Q: The target is a cytidine deaminase from Acidithiobacillaceae: MNTPLIASEISEAVLAQLRKAAEEMLQRAYAPYSHFPVGAALLTGSGRIFQGCNIENAAYPSGLCAEAVAIGQMIATLGSRPIRAAYIACKGHSPAWPCGSCRQRLNEFASPTMWVYTATLAGSPQRMAFSDLLPNSFGAMNLQKGGCQ

The starting binder is an antibody Fv, numbered sequentially along each chain: VH: EVQLQESGPSLVKPSQTLSLTCSVTGDSITRGLWSWIRKFPGNKLEYMGYINDSGDTNYHPSLKSRISITRDTSKNQYYLQLNSVTTEDTATYYCARTELGYWGQGTSVTVSS VL: DIVLTQSPATLSVTPGDSVSLSCRASQSVVKELHWYQQKSHESPRLLIKYANQLVSGIPSRFSGSGSGTDFTLSINSVETEDFGMYFCQQEFDLPLTFGGGTKLEIK

Folding the sequences together gives this model.
Amino acid sequence: MNTPLIASEISEAVLAQLRKAAEEMLQRAYAPYSHFPVGAALLTGSGRIFQGCNIENAAYPSGLCAEAVAIGQMIATLGSRPIRAAYIACKGHSPAWPCGSCRQRLNEFASPTMWVYTATLAGSPQRMAFSDLLPNSFGAMNLQKGGCQ
Amino acid sequence: EVQLQESGPSLVKPSQTLSLTCSVTGDSITRGLWSWIRKFPGNKLEYMGYINDSGDTNYHPSLKSRISITRDTSKNQYYLQLNSVTTEDTATYYCARTELGYWGQGTSVTVSS
Amino acid sequence: DIVLTQSPATLSVTPGDSVSLSCRASQSVVKELHWYQQKSHESPRLLIKYANQLVSGIPSRFSGSGSGTDFTLSINSVETEDFGMYFCQQEFDLPLTFGGGTKLEIK
Repeated sequence: MNTPLIASEISEAVLAQLRKAAEEMLQRAYAPYSHFPVGAALLTGSGRIFQGCNIENAAYPSGLCAEAVAIGQMIATLGSRPIRAAYIACKGHSPAWPCGSCRQRLNEFASPTMWVYTATLAGSPQRMAFSDLLPNSFGAMNLQKGGCQ
Repeated sequence: EVQLQESGPSLVKPSQTLSLTCSVTGDSITRGLWSWIRKFPGNKLEYMGYINDSGDTNYHPSLKSRISITRDTSKNQYYLQLNSVTTEDTATYYCARTELGYWGQGTSVTVSS
Repeated sequence: DIVLTQSPATLSVTPGDSVSLSCRASQSVVKELHWYQQKSHESPRLLIKYANQLVSGIPSRFSGSGSGTDFTLSINSVETEDFGMYFCQQEFDLPLTFGGGTKLEIK
């Protein structure tokens, strides 16, 4: 078994910047159906931060998660980049990890050592390696050299 | 066309503060990352830190206690301050917009008594 | 910190030769690696971004390849103006770091 990659620590200063960016987006979220606003901030390897908030839709499959919106801002600005870390902010009593669909969207751009943070406004952030959030994932490699000949 | 130009003293005494100015034309410093990079004698490059589009900064851990990067958006300038310099801080200092590959011409700074 | 190791330290060639310069990262940087040229008394000049994207205005004799930990800058038919220092730089994780450089010199 290969030695697993150990995700690098995010400095306290950068984590504070991510938290601020994600929390700013809570005020702008469009969540009239769930009443559950979510803000997200993404960090690139160079230090750029992109933010987004959820945009719900009456036809639920047409909604966008905060992570998807933040990915869109990143791509529109820089093109495709590995995501070094994601910070998810929400209201309420307990933090919310990305849903499965949002995990798949993040997976497309996740760096090998990506951290995911989640926190409520009052709480301390919790973190998890993205590889633990979406183990054994379907990704680009499955489409290039899919198993069977 | 983006142009960056460093200015400041070429000689600084040990224990003093090195202060440099980067003047930018052709783009606003409120967009992207604006960096300071130095090249030591012997051709080693060190990324010192940046100021981003929201005004937040990040610094190389070895410099964190001594470095400050600030900006004046009305002048389209950003600044480096490096406190308590020693002879080991002797280098050519560059300001840079590395995402686009733009660098200033560099300014040589010697730290000597 | 991500360490970038460039080899060889010095490469002596005759104009017209084709050469390859190596950059190895201490951990995967995916494709977040850039190549710079620096001639004496000049600022670094970006040649290749994101491992293999040639920068506008750079001659097509330059190319880049690799991903993960192993990267190569290739110069097809070296010209006299190509002599100087070459640095790789990673943009995958903070702090951003540079390689120690390869000097390309005339034989």

Where do they meet?

A: The heavy chain faces target Gln17 and the Ser46–Arg48 stretch. The light chain also touches target Ser46, along with Ser8, Arg81, Pro82, Arg84, Ser111 and Pro112. All structures and binding effects here are computed, with nothing measured.

Q: Do heavy-chain Gly32→Tyr and Leu33→Met, with light-chain Glu32→Ile, weaken or strengthen the association?

A: They are predicted to weaken it greatly. Heavy-chain Leu33 lay against target Ser46, Gly47 and Arg48, Gly32 grazed Arg48, and light-chain Glu32 touched target Pro82. The variant cannot be placed reliably, so crowding by tyrosine is only a guess.

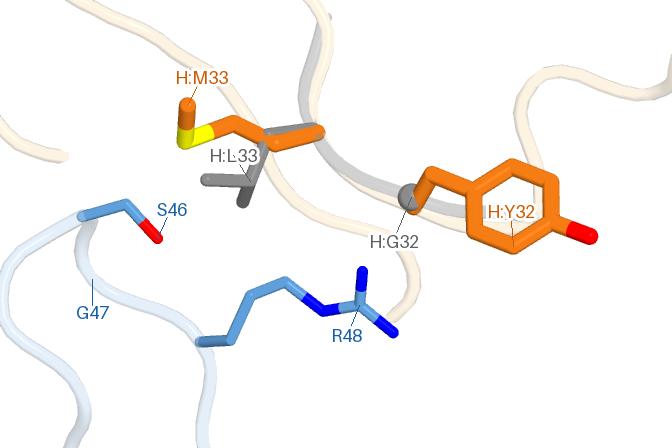
Heavy-chain Leu33→Met and Gly32→Tyr overlaid on the earlier pose near target Ser46, Gly47 and Arg48, with old side chains gray, new ones orange and target residues blue. These views use one predicted model apiece and draw its polar contacts as dashes; the description keeps to bonds found in a majority of the models.

Q: Is heavy-chain Asp53→Pro with light-chain Val29→Ile and Val30→Tyr favourable?

A: No, strongly unfavourable in the prediction. Heavy-chain Asp53 sat near target Arg48, and light-chain Val30 against target Pro112, while Val29 had no stable contact. Proline removes a charge and tyrosine adds bulk, but no dependable complex emerges to separate their effects.

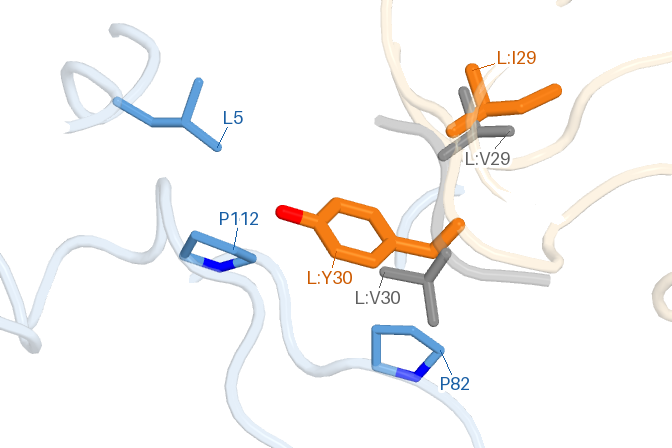
Light-chain Val30→Tyr and Val29→Ile with target Leu5, Pro82 and Pro112.

Q: Does binding get worse or better with heavy-chain Asp56→Leu?

A: Worse, by prediction. Leucine still rests on target Gln17, but hydrogen bonds vanish from heavy-chain Thr57 to Gln17 and from heavy-chain Tyr50 to the target's Gly47 backbone. A hydrophobic group may unsettle this polar patch.

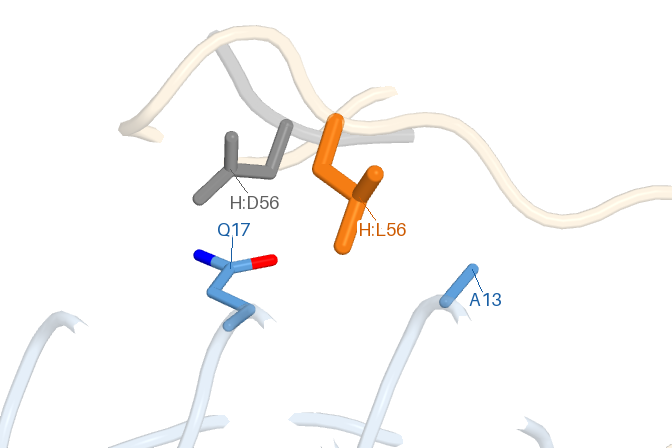
Heavy-chain Asp56→Leu with target Ala13 and Gln17.

Q: What is the impact of heavy-chain Asp53→Glu and Glu99→Asp?

A: Positive, as modelled, and this design becomes the current lead. Glu53 in CDR-H2 forms a salt bridge with target Arg48, which aspartate only grazed. Asp99 in CDR-H3 keeps its own bridge to Arg48 but loses the packing. Glutamate's extra reach at 53 plausibly helps, though neither substitution is isolated.

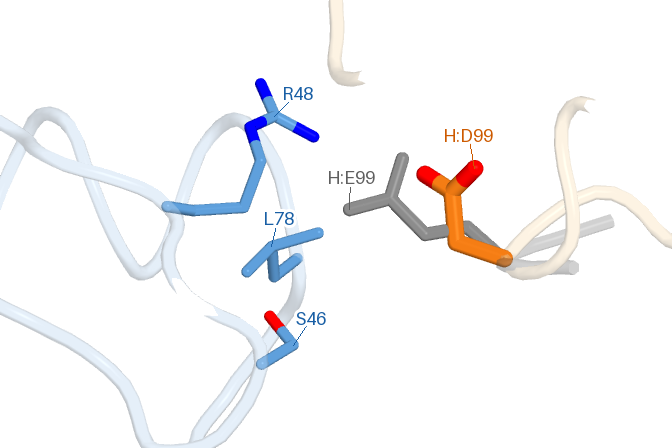
Heavy-chain Glu99→Asp with target Ser46, Arg48 and Leu78.

Q: Do heavy-chain Glu53→Asp and light-chain Glu32→Phe weaken or strengthen the current lead's binding?

A: They are expected to weaken it sharply. These glutamates paired with target Arg48 and Arg81 respectively. Shortening one and removing the other's charge could cost both pairings, although the new arrangement is unresolved.

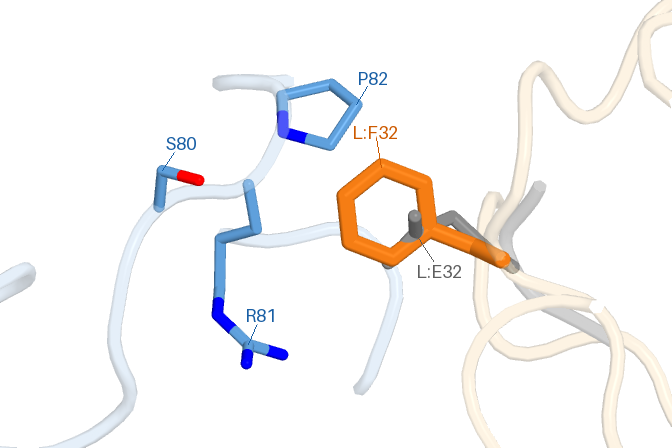
Light-chain Glu32→Phe with target Ser80, Arg81 and Pro82.

Q: Are heavy-chain Glu53→Pro and Leu100→Glu, with light-chain Glu91→Asp, favourable?

A: No, the computed loss is large. Proline cannot maintain the salt bridge to target Arg48. Light-chain Glu91 held target Ser46 backbone to backbone, and heavy-chain Leu100 had no lasting contact. The model offers no trustworthy placement, leaving the cause open.

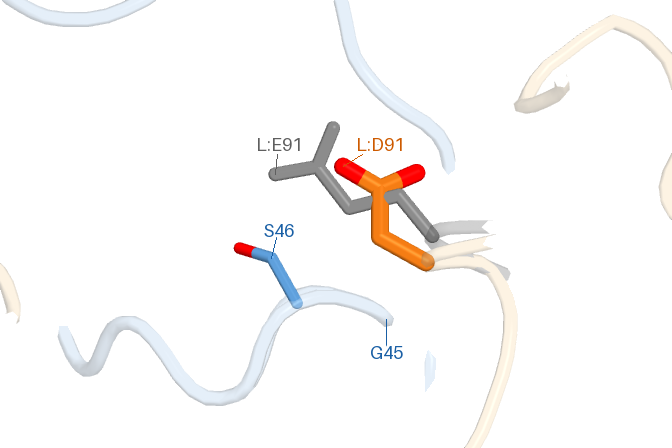
Light-chain Glu91→Asp overlaid on the earlier pose near target Gly45 and Ser46.

Q: Is binding worse or better with light-chain Phe92→Met?

A: Predicted to be better, making this the current lead. In CDR-L3, phenylalanine covered target Ser111 and Pro112. Methionine touches Pro82, Arg84 and Ser111, and light-chain Val30 gains Pro82. A flexible chain seems to fit better, even though salt bridges from heavy-chain Asp56 to target Lys20 and heavy-chain Asp99 to target Arg48 disappear.

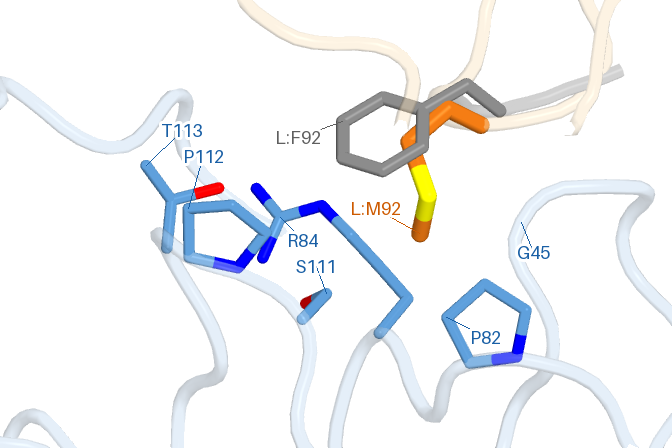
Light-chain Phe92→Met with target Pro82, Arg84, Ser111 and Pro112.

Q: How would you describe the impact of light-chain Leu96→Phe?

A: Strongly negative in the model. Leucine skimmed target Gly45 and Ser46. Phenylalanine presses against them, while heavy-chain Tyr50 loses its hydrogen bond and packing with target Gly47. The ring may push this loop out of position.

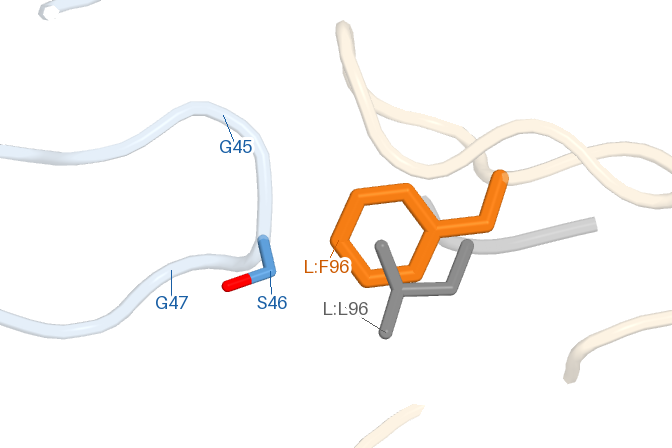
Light-chain Leu96→Phe with target Gly45, Ser46 and Gly47.

Q: Does heavy-chain Leu33→His with light-chain Val30→Tyr and Glu32→Asp weaken or strengthen the association?

A: The prediction is far weaker, with no settled binding geometry. Heavy-chain Leu33 lay on target Gly47 and Arg48, light-chain Val30 on target Pro82 and Pro112, and light-chain Glu32 bridged to target Arg81. Added polarity, added bulk or shorter reach could each be responsible.

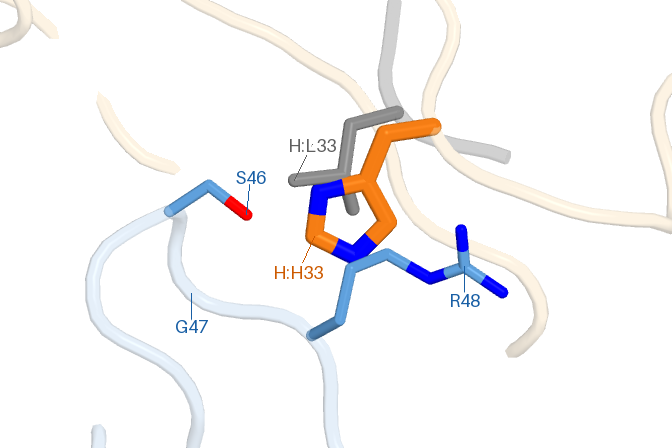
Heavy-chain Leu33→His with target Ser46, Gly47 and Arg48.

Q: Is heavy-chain Asp99→Glu with light-chain Leu94→Phe favourable?

A: Neutral, as computed, so the current lead stays. Glutamate restores packing and a salt bridge with target Arg48. Phenylalanine grazes only target Gly45, where leucine also brushed Val14, Ser46 and Gly47. Heavy-chain Leu33 gains target Ser46, but heavy-chain Tyr50 loses its Gly47 hydrogen bond, so the changes may cancel.

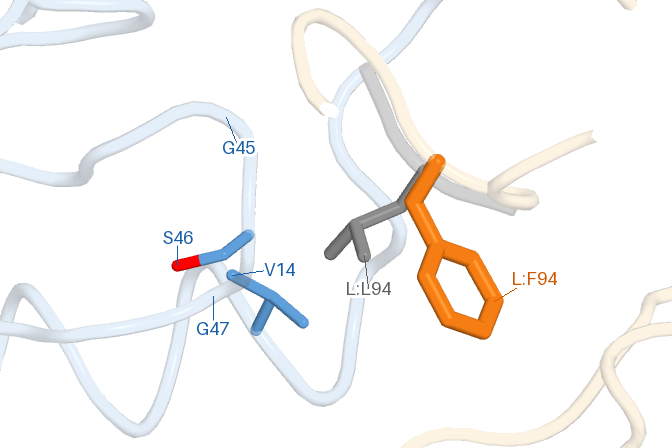
Light-chain Leu94→Phe with target Val14, Gly45, Ser46 and Gly47.

Q: Does binding get worse or better with heavy-chain Asn52→Tyr, Glu53→Gly and Asp56→Tyr?

A: Much worse, by prediction. Glycine cannot bridge to target Arg48, and rings replace small polar groups beside target Gln17. Either could disrupt CDR-H2, but the modelled complex is too uncertain to tell.

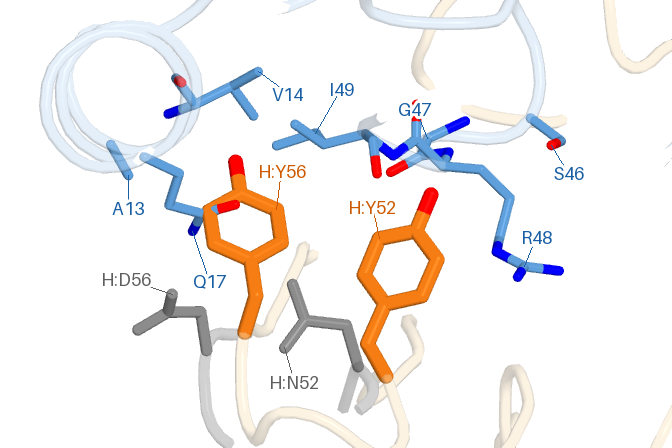
Heavy-chain Asn52→Tyr and Asp56→Tyr overlaid on the earlier pose near target Gln17, Gly47 and Arg48.

Q: What is the impact of light-chain Val29→Ile and Val30→Glu?

A: Heavily negative, as predicted. Position 29 remains without stable contact. Glutamate touches target Pro82 and Pro112 as valine did, while light-chain Met92 loses target Arg84. A charge probably suits these nonpolar rings poorly, though isoleucine may contribute.

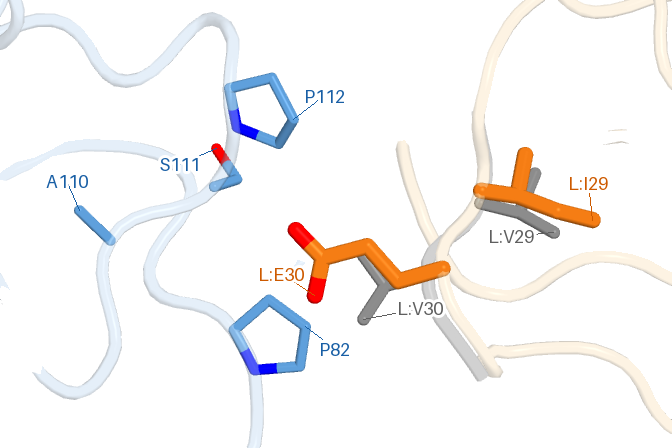
Light-chain Val30→Glu and Val29→Ile with target Pro82, Ser111 and Pro112.

Q: Do heavy-chain Asp56→Ser and light-chain Val30→Phe weaken or strengthen binding?

A: They weaken it greatly in the model, which finds no convincing docking. Serine removes the acid beside target Gln17, and phenylalanine may be too large for valine's place against target Pro82 and Pro112.

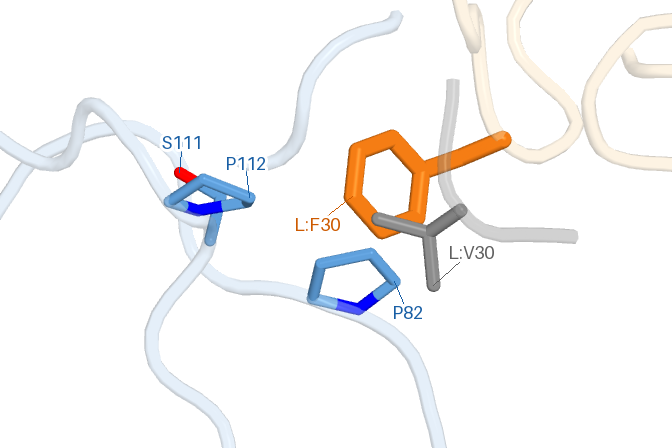
Light-chain Val30→Phe with target Pro82, Ser111 and Pro112.

Q: Are heavy-chain Tyr50→Phe and Glu53→Tyr, with light-chain Asp93→Asn, favourable?

A: No, predicted to be very unfavourable. They remove the hydroxyl that bonded to the target's Gly47 backbone and the charges that paired with target Arg48 and Arg84. The variant's position is uncertain, so no single loss can be blamed.

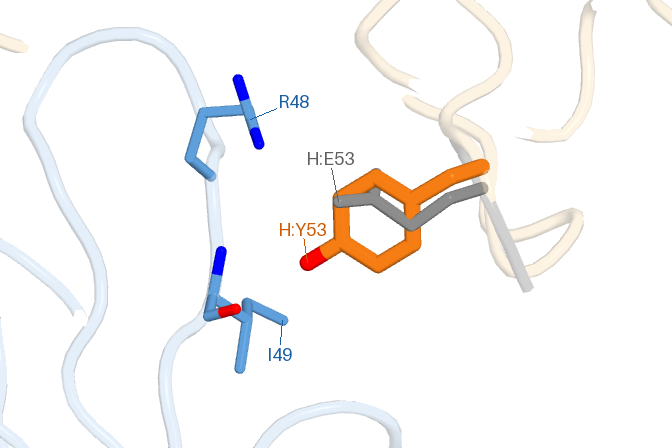
Heavy-chain Glu53→Tyr overlaid on the earlier pose near target Arg48 and Ile49.

Q: Is binding worse or better with light-chain Asp93→Thr?

A: Worse, as computed. Aspartate hydrogen-bonded to target Ser8 and both packed and paired with Arg84. Threonine only brushes these and Gly45, apparently offering nothing to replace the lost interactions.

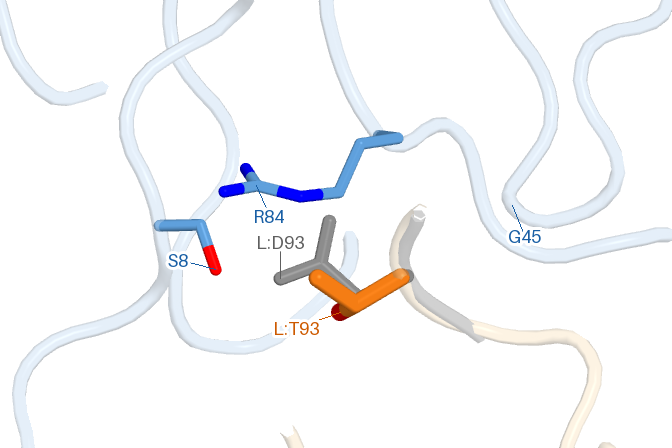
Light-chain Asp93→Thr with target Ser8, Gly45 and Arg84.

Q: How would you describe heavy-chain Asn58→Asp with light-chain Glu91→Leu and Asp93→Tyr?

A: Positive in the prediction, and this becomes the current lead. Heavy-chain Asp58 hydrogen-bonds to target Ser11 and rests on Val14, both only grazed before. Light-chain Leu91 keeps the packing and backbone bond with target Ser46. Light-chain Tyr93 gives up the Ser8 bond and Arg84 salt bridge, but lies against Arg84 and hydrogen-bonds to target Thr113, perhaps compensating where threonine cannot. Heavy-chain Tyr50 shifts from target Gly47 to Gln17, and heavy-chain Asp56 regains target Lys20. Credit cannot be divided among the substitutions.

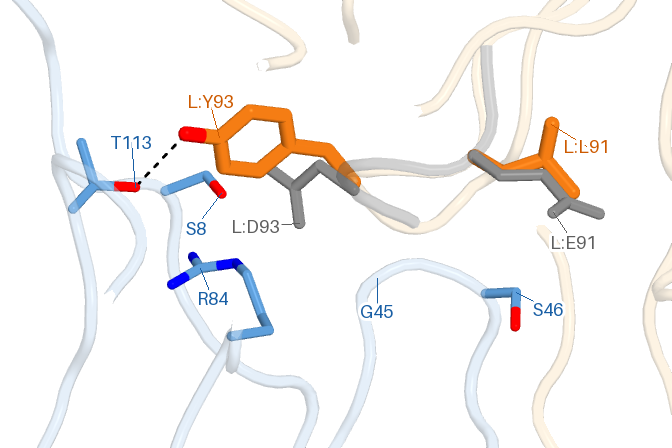
Light-chain Asp93→Tyr and Glu91→Leu with target Ser8, Ser46, Arg84 and Thr113.

Q: Do heavy-chain Glu53→Gln and light-chain Leu94→Asp weaken or strengthen the association?

A: They are expected to weaken it severely, and no reliable complex appears. Glutamine keeps glutamate's length without the charge that paired with target Arg48. Aspartate brings a charge near target Val14 and Gly45–Gly47. Either might be costly.

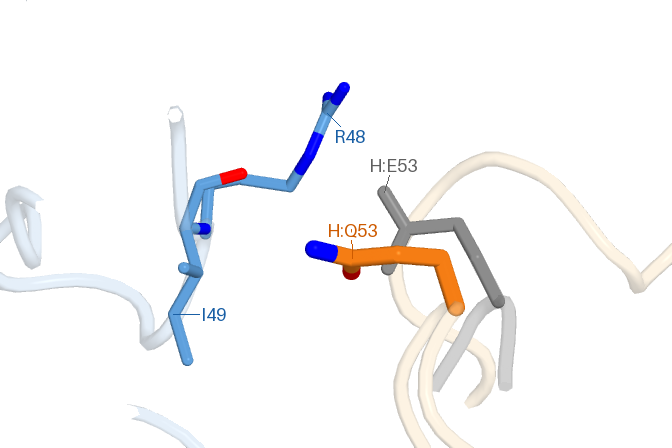
Heavy-chain Glu53→Gln overlaid on the earlier pose near target Arg48 and Ile49.

Q: Which design is best overall?

A: The one carrying heavy-chain Asp53→Glu, Asn58→Asp and Glu99→Asp with light-chain Glu91→Leu, Phe92→Met and Asp93→Tyr. It is predicted to bind far better than the start, with a confidently modelled interface: VH: EVQLQESGPSLVKPSQTLSLTCSVTGDSITRGLWSWIRKFPGNKLEYMGYINESGDTDYHPSLKSRISITRDTSKNQYYLQLNSVTTEDTATYYCARTDLGYWGQGTSVTVSS VL: DIVLTQSPATLSVTPGDSVSLSCRASQSVVKELHWYQQKSHESPRLLIKYANQLVSGIPSRFSGSGSGTDFTLSINSVETEDFGMYFCQQLMYLPLTFGGGTKLEIK

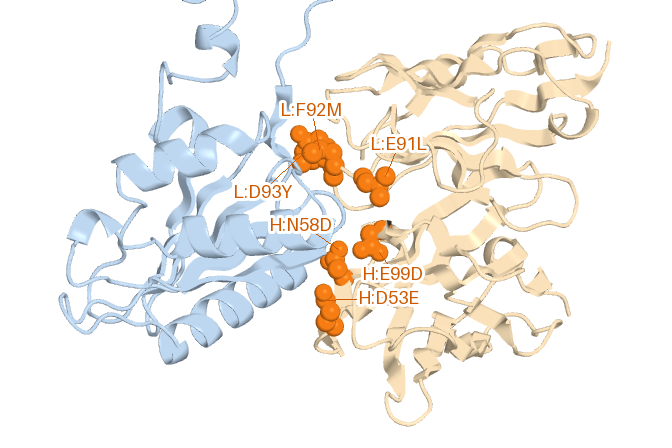
The whole final complex, with the target pale blue, the binder pale orange and side chains that differ from the start as orange spheres.

Q: What does this target want from a binder?

A: The predictions favor acids facing its basic residues: heavy-chain Glu53 and either acid at 99 for Arg48, heavy-chain Asp56 for Lys20, and light-chain Glu32 for Arg81. Polar heavy-chain Tyr50 and Asp58 meet target Gln17 and Ser11, and heavy-chain Leu33 covers Gly47 and Arg48.

On the light chain, they favor compact Val30 against the target's prolines, flexible Met92 beside it, and a residue at 93 that engages target Arg84, as aspartate or tyrosine does. Position 91 holds target Ser46 through its backbone and accepts leucine.

They disfavor light-chain Phe96, light-chain Thr93 and heavy-chain Leu56, each judged alone. Replacing heavy-chain Glu53, light-chain Val30 or light-chain Glu32 also looks risky, though that evidence comes only from combined substitutions.